Side-chain recognition between a minibinder and a Nudix hydrolase domain

The starting design was an 88-residue minibinder modelled against a largely helical surface of a Nudix hydrolase domain-containing protein from Bacillales.

Target sequence: MKIRTVSLCLIRRDDQILVEEIVDEVLKKRLYRPIGGTVEHGENSKQTVIREVMEEIGAEIEEPKLSFVIENIFEYLEETGHEIDFIYEAQLRDRKLYNQEHINGLEGESKYNAVWKPIIGFLNNQHEKLIPDGLLELLLNQHKENISNIKHTSTT

Starting binder: MTLEEIMEGLSKKEVKKIYKKIKKLAKKQIKEGQEFLAIVDKKTLEPSVHPASDFMKVALPDEAFLILFKKVNGEPELLQGMSLDAPQ

Predicted complex (target, then binder):
Amino acid sequence: MKIRTVSLCLIRRDDQILVEEIVDEVLKKRLYRPIGGTVEHGENSKQTVIREVMEEIGAEIEEPKLSFVIENIFEYLEETGHEIDFIYEAQLRDRKLYNQEHINGLEGESKYNAVWKPIIGFLNNQHEKLIPDGLLELLLNQHKENISNIKHTSTT
Amino acid sequence: MTLEEIMEGLSKKEVKKIYKKIKKLAKKQIKEGQEFLAIVDKKTLEPSVHPASDFMKVALPDEAFLILFKKVNGEPELLQGMSLDAPQ
Repeated sequence: MKIRTVSLCLIRRDDQILVEEIVDEVLKKRLYRPIGGTVEHGENSKQTVIREVMEEIGAEIEEPKLSFVIENIFEYLEETGHEIDFIYEAQLRDRKLYNQEHINGLEGESKYNAVWKPIIGFLNNQHEKLIPDGLLELLLNQHKENISNIKHTSTT
Repeated sequence: MTLEEIMEGLSKKEVKKIYKKIKKLAKKQIKEGQEFLAIVDKKTLEPSVHPASDFMKVALPDEAFLILFKKVNGEPELLQGMSLDAPQ
């Protein structure tokens, strides 16, 4: 059982964020997560987020800035999951992607659909959940403060 | 999920009073069939209502209940909501 380090890219279009849909057949839920993935040996979290966005949707991001760190400790299938999630904020360099309702991988190599979802659609939604846990609250708090800083959150 | 569950910590009487205010505001400010956000300041318990599409233009109190409704047949129909506390 290991602590996993993940980098996620928060990309906004007005009141929406760009997320991947993950269908969890065990939990019978649709989970939504910002684009990203595991920090690999020899990468820092910024390198990871740039690589993952390119790999998953074929897109370049501009000026990624680390805005949040979440220590996410959770229960899944009677096991304790443990991740450290680095949440970067960035913009897509190709502005045409902001006009697409679904963003697929470069030239048909998509592993999943990235979609724009309104943040307020996740308010305690039993069928569509924003992950990692704690992210929704951070986004709502950021909106009211409009101040970017590194915040610590635990889900236990 | 019920309004009482979203506004945990308030009495049934308080929740009912807030809902009546939300209903009156929505009658004046929200179009039939429109999704709207009710923002209830936790310090004053005063609600405001806003079309859901206006969320980015709306200032939030430090601590609030955020409640999403749809106006259906003139009445607020609860969709979802949560309590928002000050950052830790």

Binder residues Phe55, Leu66, Met82 and Leu84 covered a hydrophobic patch formed by the target's Ile120, Leu123, Leu136 and Leu140. Alongside, the binder's backbone hydrogen-bonded to target His143 and Lys144. All structures and binding outcomes described here were computed, not measured.

The first step, Met1→Gln, changed a terminal residue that rested on target Asn124. Predicted affinity was about the same, and the starting design remained the current lead. Glutamine hydrogen-bonded to Asn124, apparently an even trade for the packing.

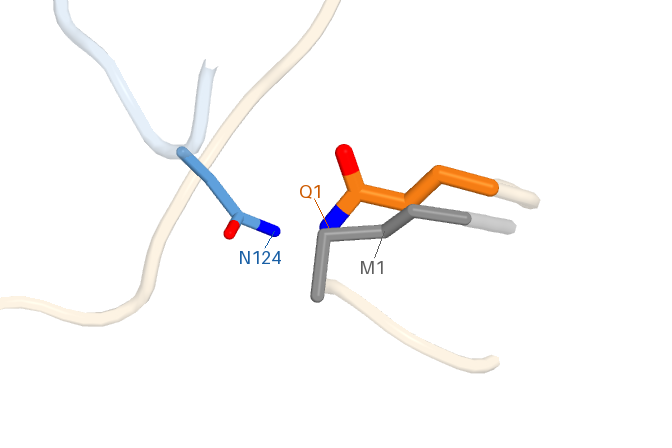
Met1→Gln beside target Asn124, with the old side chain gray, the new one orange and the target blue. The close-ups each come from a single predicted structure, whose polar contacts are dashed; the discussion ignores those that don't recur across predictions.

Next came Ala52→Ile/Phe55→Tyr/Gln80→Tyr. In helix 2, Ala52 grazed target Ile120, and Phe55 lay against Ile120, Leu140 and His143. Gln80, in strand 4, touched target Leu123 and Asn125 and hydrogen-bonded to the Gly121 backbone. The variant came out behind in the prediction and could not be placed reliably. Larger side chains may have crowded the interface.

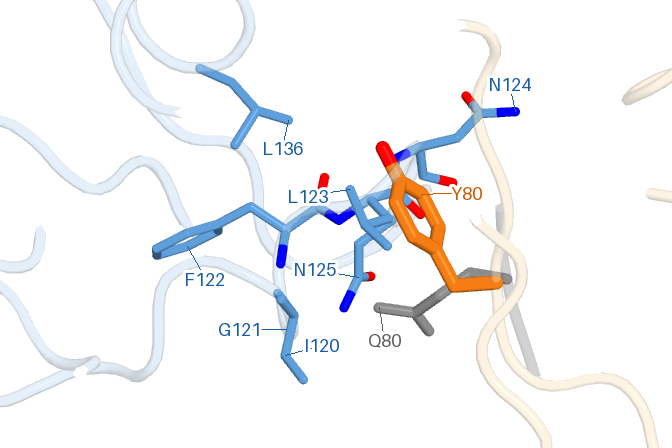
Gln80→Tyr laid onto the earlier pose, near target Gly121, Leu123 and Asn125.

In Glu63→Trp/Leu66→Phe/Met82→Val, the loop glutamate had brushed target Lys144. Leu66 in strand 3 and Met82 in strand 4 had shared target Leu123 and Leu140, with methionine also reaching Leu136 and Glu137. This combination underperformed in silico, leaving its binding mode uncertain. Reshaping the central side chains plausibly spoiled their fit, although both stayed hydrophobic.

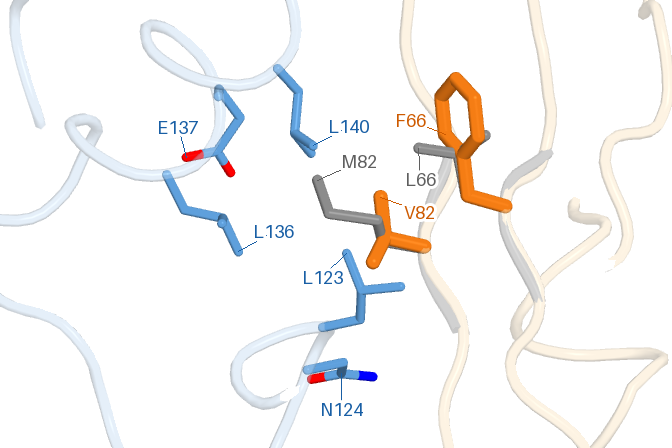
Met82→Val and Leu66→Phe laid onto the earlier pose, near target Leu123, Leu136 and Leu140.

Phe55→Ile/Glu63→Tyr/Leu66→Phe replaced the phenylalanine and leucine that met target Leu140, plus the glutamate near Lys144. Predicted affinity was lower, and no dependable complex emerged. The hydrophobic fit may have suffered, but no single substitution could be blamed.

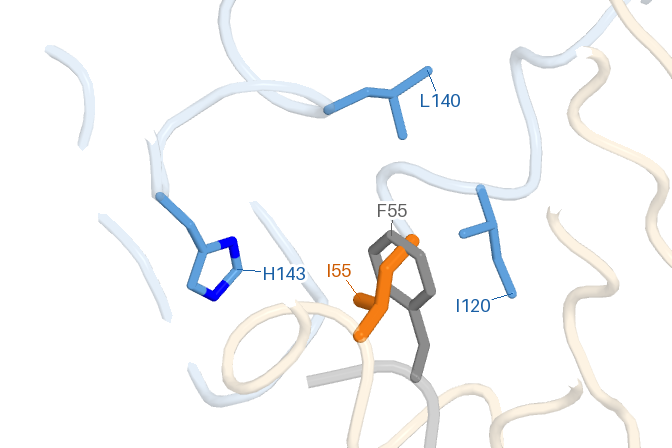
Phe55→Ile beside target Ile120, Leu140 and His143.

Leu60→Val shortened a loop side chain lying against target His143 and Lys144. The result was a poorer predicted binder with no secure placement. Valine probably lacked the reach to cover the histidine ring and the lysine's hydrocarbon stem.

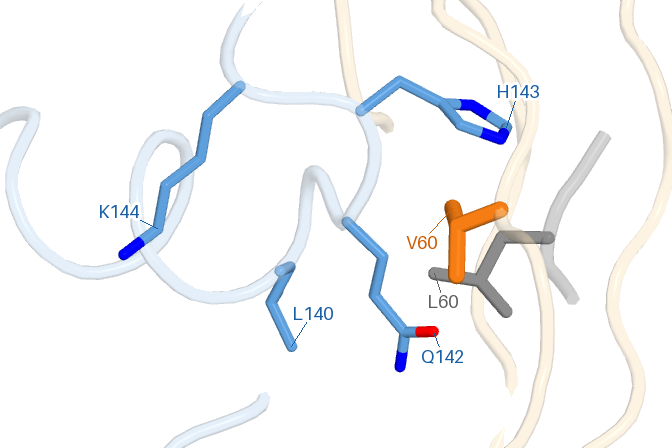
Leu60→Val near target His143 and Lys144.

Phe55→Ala/Glu63→Gln/Leu66→Val trimmed the side chains covering target Ile120, Leu123 and Leu140 and removed a charge near Lys144. By the model, it was less likely to bind. Its orientation was unresolved, but the smaller residues presumably left the patch poorly filled.

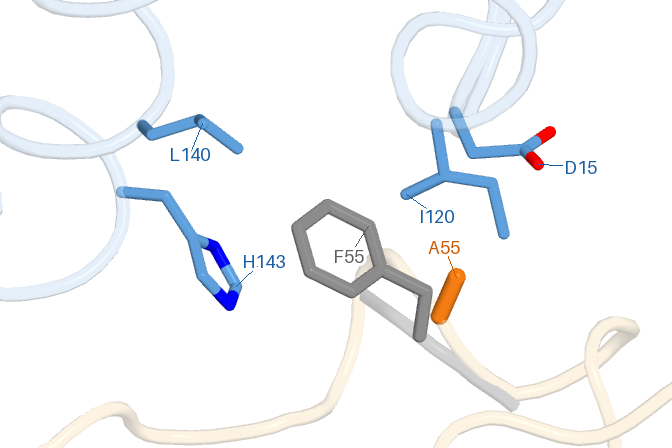
Phe55→Ala laid onto the earlier pose, near target Ile120, Leu140 and His143.

Pro87→Asp altered the binder's tail, where proline leaned on target Asn141. The prediction hardly moved, and the substitution was not kept. Aspartate preserved the contact and added a hydrogen bond to Asn141, perhaps worth little where water could compete.

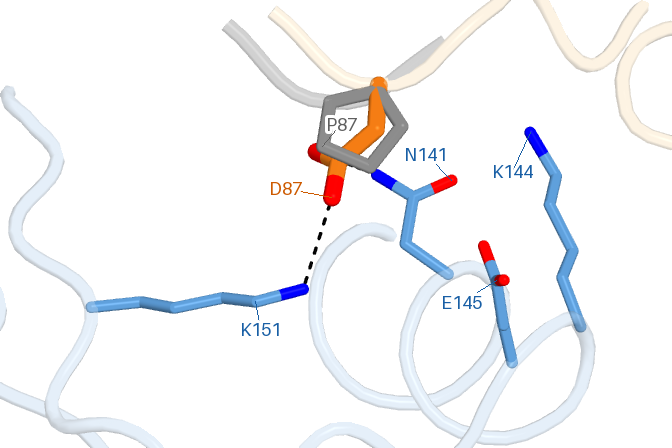
Pro87→Asp near target Asn141 and Lys144.

Phe55→Thr, on its own, removed the ring lying against target Ile120, Leu140 and His143. It underperformed in silico and gave no trustworthy pose. A small polar side chain probably could not replace the ring's broad nonpolar surface.

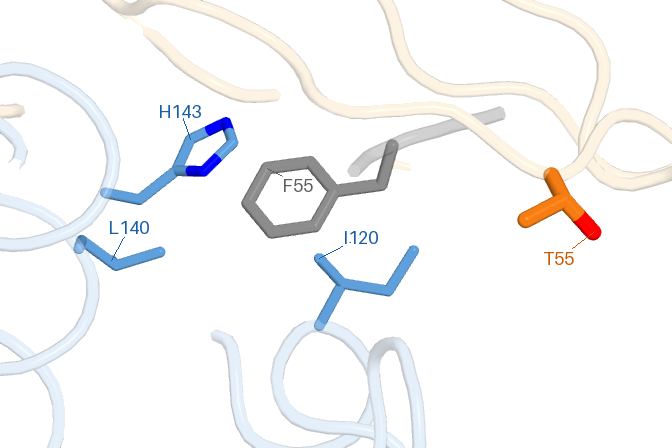
Phe55→Thr laid onto the earlier pose, beside target Ile120, Leu140 and His143.

Pro87→Ser again replaced the proline on target Asn141. It drew level with the current lead in the prediction and was set aside. Serine only grazed target Asn141 and Lys144, suggesting that the proline's packing had contributed little.

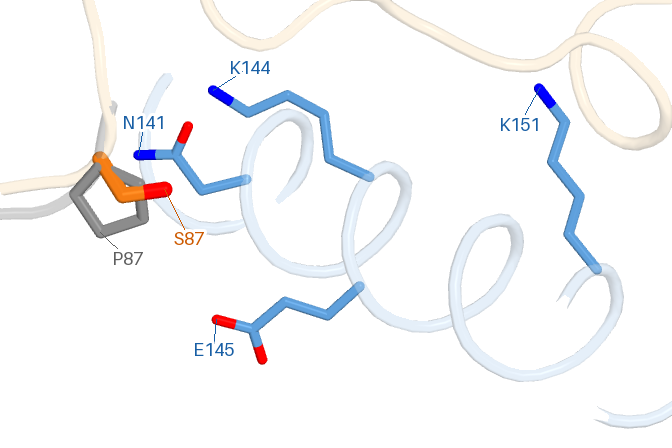
Pro87→Ser near target Asn141 and Lys144.

Ile18→Val changed a residue in binder helix 1 that had no lasting target contact. Predicted affinity was essentially unchanged, so isoleucine stayed. Valine was likewise away from the interface, which probably explained the indifference.

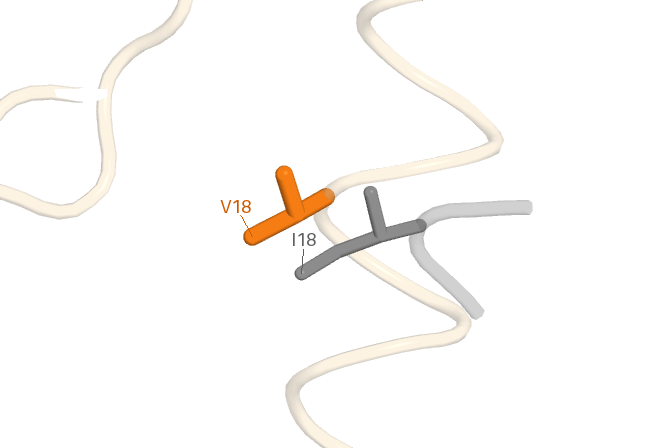
Ile18→Val, with no target residue close enough to draw.

Met82→Thr replaced the side chain spanning target Leu123, Leu136, Glu137 and Leu140. The variant came out behind in the prediction, with no reliable arrangement on the target. Short, branched and polar, threonine was probably unable to follow this surface as flexible methionine did.

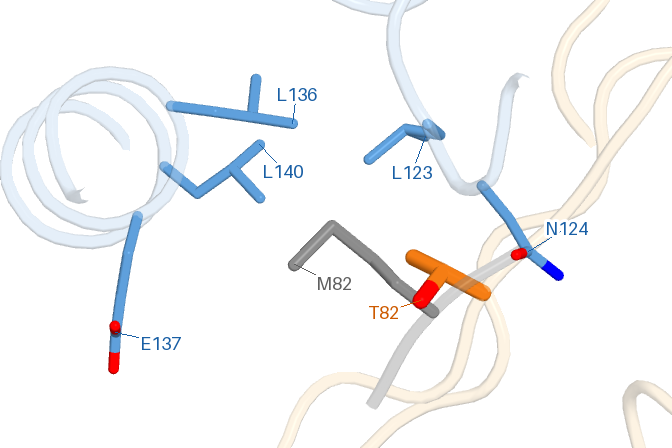
Met82→Thr near target Leu123, Leu136, Glu137 and Leu140.

Gly81→Tyr added a ring where strand 4 lightly touched target Leu123 and Asn124. Predicted affinity fell, and the complex was poorly defined. Tyrosine may have obstructed a close approach or disfavored a backbone shape open to glycine.

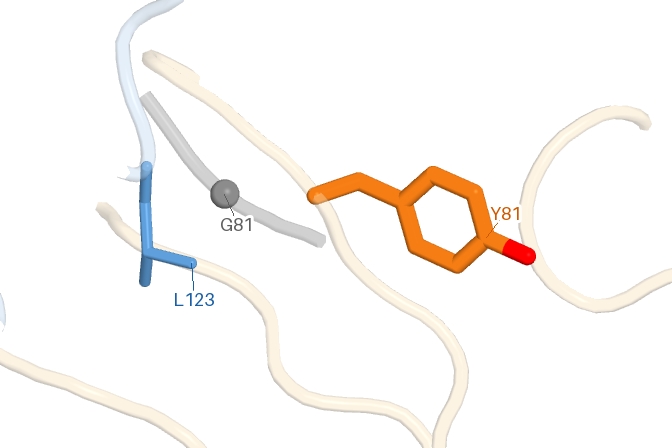
Gly81→Tyr beside target Leu123.

Ala64→Leu/Leu79→Lys/Pro87→Ser changed residues in strands 3 and 4 that lacked steady target contacts, together with the proline on target Asn141. It came out far ahead in the prediction and became the current lead. Leu64 brushed target Lys144, Ser87 grazed Asn141 and Lys144, and Lys79 made no lasting contact. Elsewhere, binder Leu37 now met target Ile120. These contacts did not readily explain so large a gain. Since Pro87→Ser alone had been neutral, the other substitutions or the combination presumably mattered.

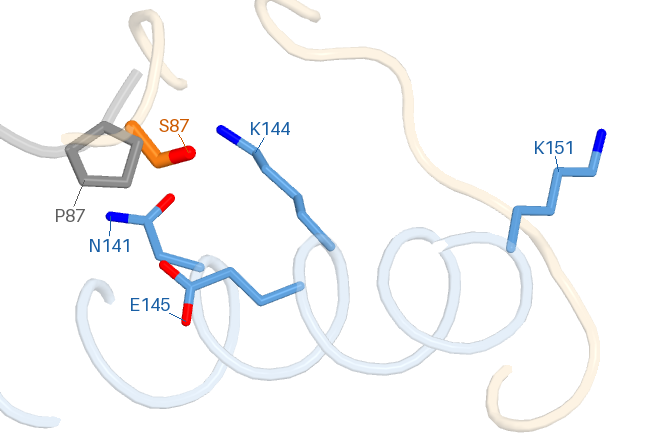
Pro87→Ser near target Asn141, Lys144 and Glu145.

Phe55→Asn/Gly81→Tyr/Met82→His followed. In the current lead, Phe55 touched target Ile120 and His143, Met82 touched Leu123, Leu136 and Glu137, and the Gly81 backbone hydrogen-bonded to target Asn124 and the Leu123 backbone. The variant was a far poorer predicted binder and could not be positioned with confidence. Polar groups on the patch and bulk at the glycine probably compounded one another.

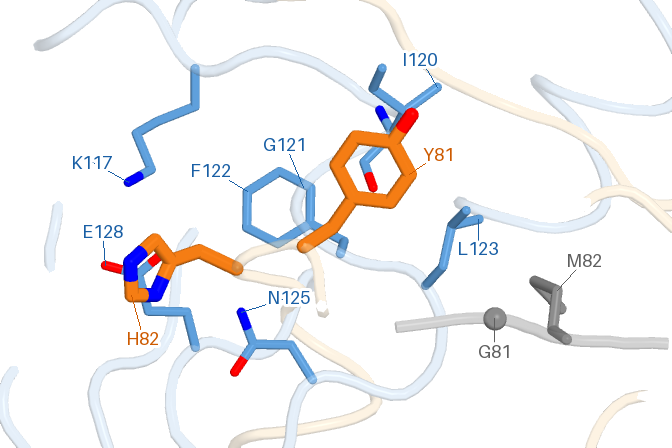
Met82→His and Gly81→Tyr laid onto the earlier pose, near target Ile120, Leu123 and Asn125.

Gln80→Gly removed a side chain resting on target Leu123 and Asn125. It outperformed the current lead in silico and replaced it. Gly80 only skimmed target Leu123 and Asn124, but binder Phe55 regained Leu140, binder Leu68 reached Leu123, and binder Leu84 reached Glu137. Target Asn124 lost its packing with Met1 and its hydrogen bond to Gly81. Removing bulk may have let the hydrophobic face settle more closely, consistent with the earlier setback involving tyrosine here.

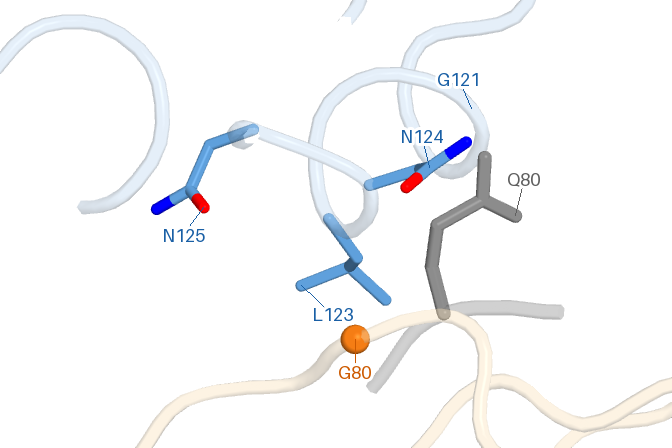
Gln80→Gly near target Leu123, Asn124 and Asn125.

In Leu64→Val/Met82→Tyr/Leu84→Phe, Leu64 had grazed target Lys144, Met82 had spanned Leu123, Leu136, Glu137 and Leu140, and Leu84 had touched Glu137 and Leu140. Predicted affinity was far lower, and the current lead stood. Tyr82 hydrogen-bonded to target Glu137 but lost Leu136, while Phe84 added Asn141. Target Lys144 gained a salt bridge with binder Asp62 but lost its touch with position 64 and its hydrogen bond to the Asp85 backbone. The new polar contacts apparently could not offset the disturbed fit, though the substitutions were not separated.

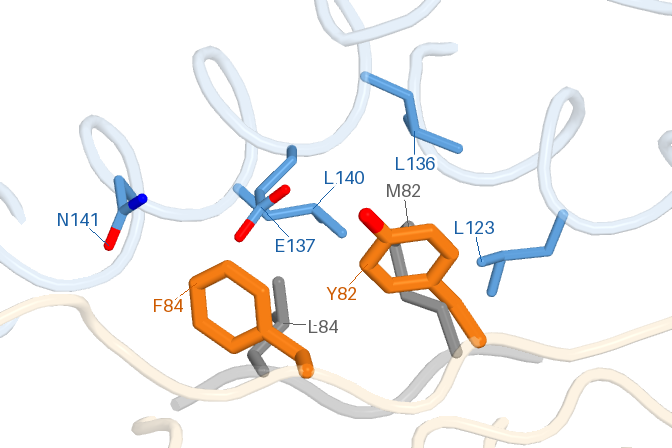
Met82→Tyr and Leu84→Phe near target Leu136, Glu137, Leu140 and Asn141.

The best design overall carried Ala64→Leu/Leu79→Lys/Gln80→Gly/Pro87→Ser. It was a far better predicted binder than the start, with a confidently modelled interface.

Final binder: MTLEEIMEGLSKKEVKKIYKKIKKLAKKQIKEGQEFLAIVDKKTLEPSVHPASDFMKVALPDELFLILFKKVNGEPELKGGMSLDASQ

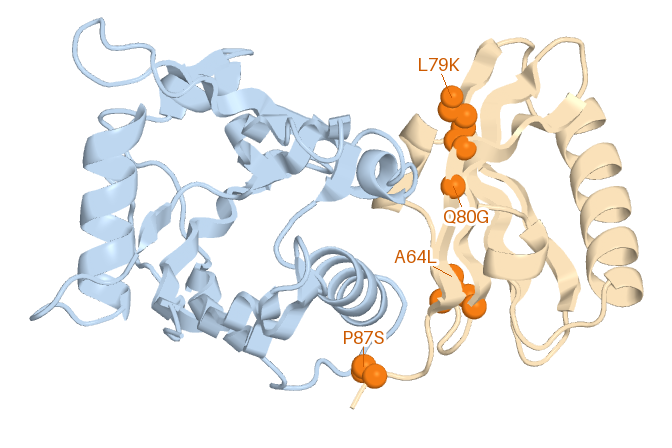
The final complex, with the target pale blue, the binder pale orange and side chains that differ from the start as orange spheres.

The predictions favored a closely fitted hydrophobic face over target Ile120, Leu123, Leu136 and Leu140. On the binder, this meant an aromatic Phe55 and a long, flexible Met82, supported by leucines at 37, 66, 68 and 84. Leu60 covered target His143 and Lys144, which backbone hydrogen bonds also held. Glycine was favored at binder positions 80 and 81, beside target Leu123, while Leu64 and Lys79 were supported only as part of a combination. The changes to avoid were shorter or polar residues at 55 and 82, a shorter residue at 60 and bulk at 81. Aromatic replacements at 66, 82 and 84 were also suspect, though tried only alongside other substitutions. Extra hydrogen bonds near the binder's ends brought no predicted gain.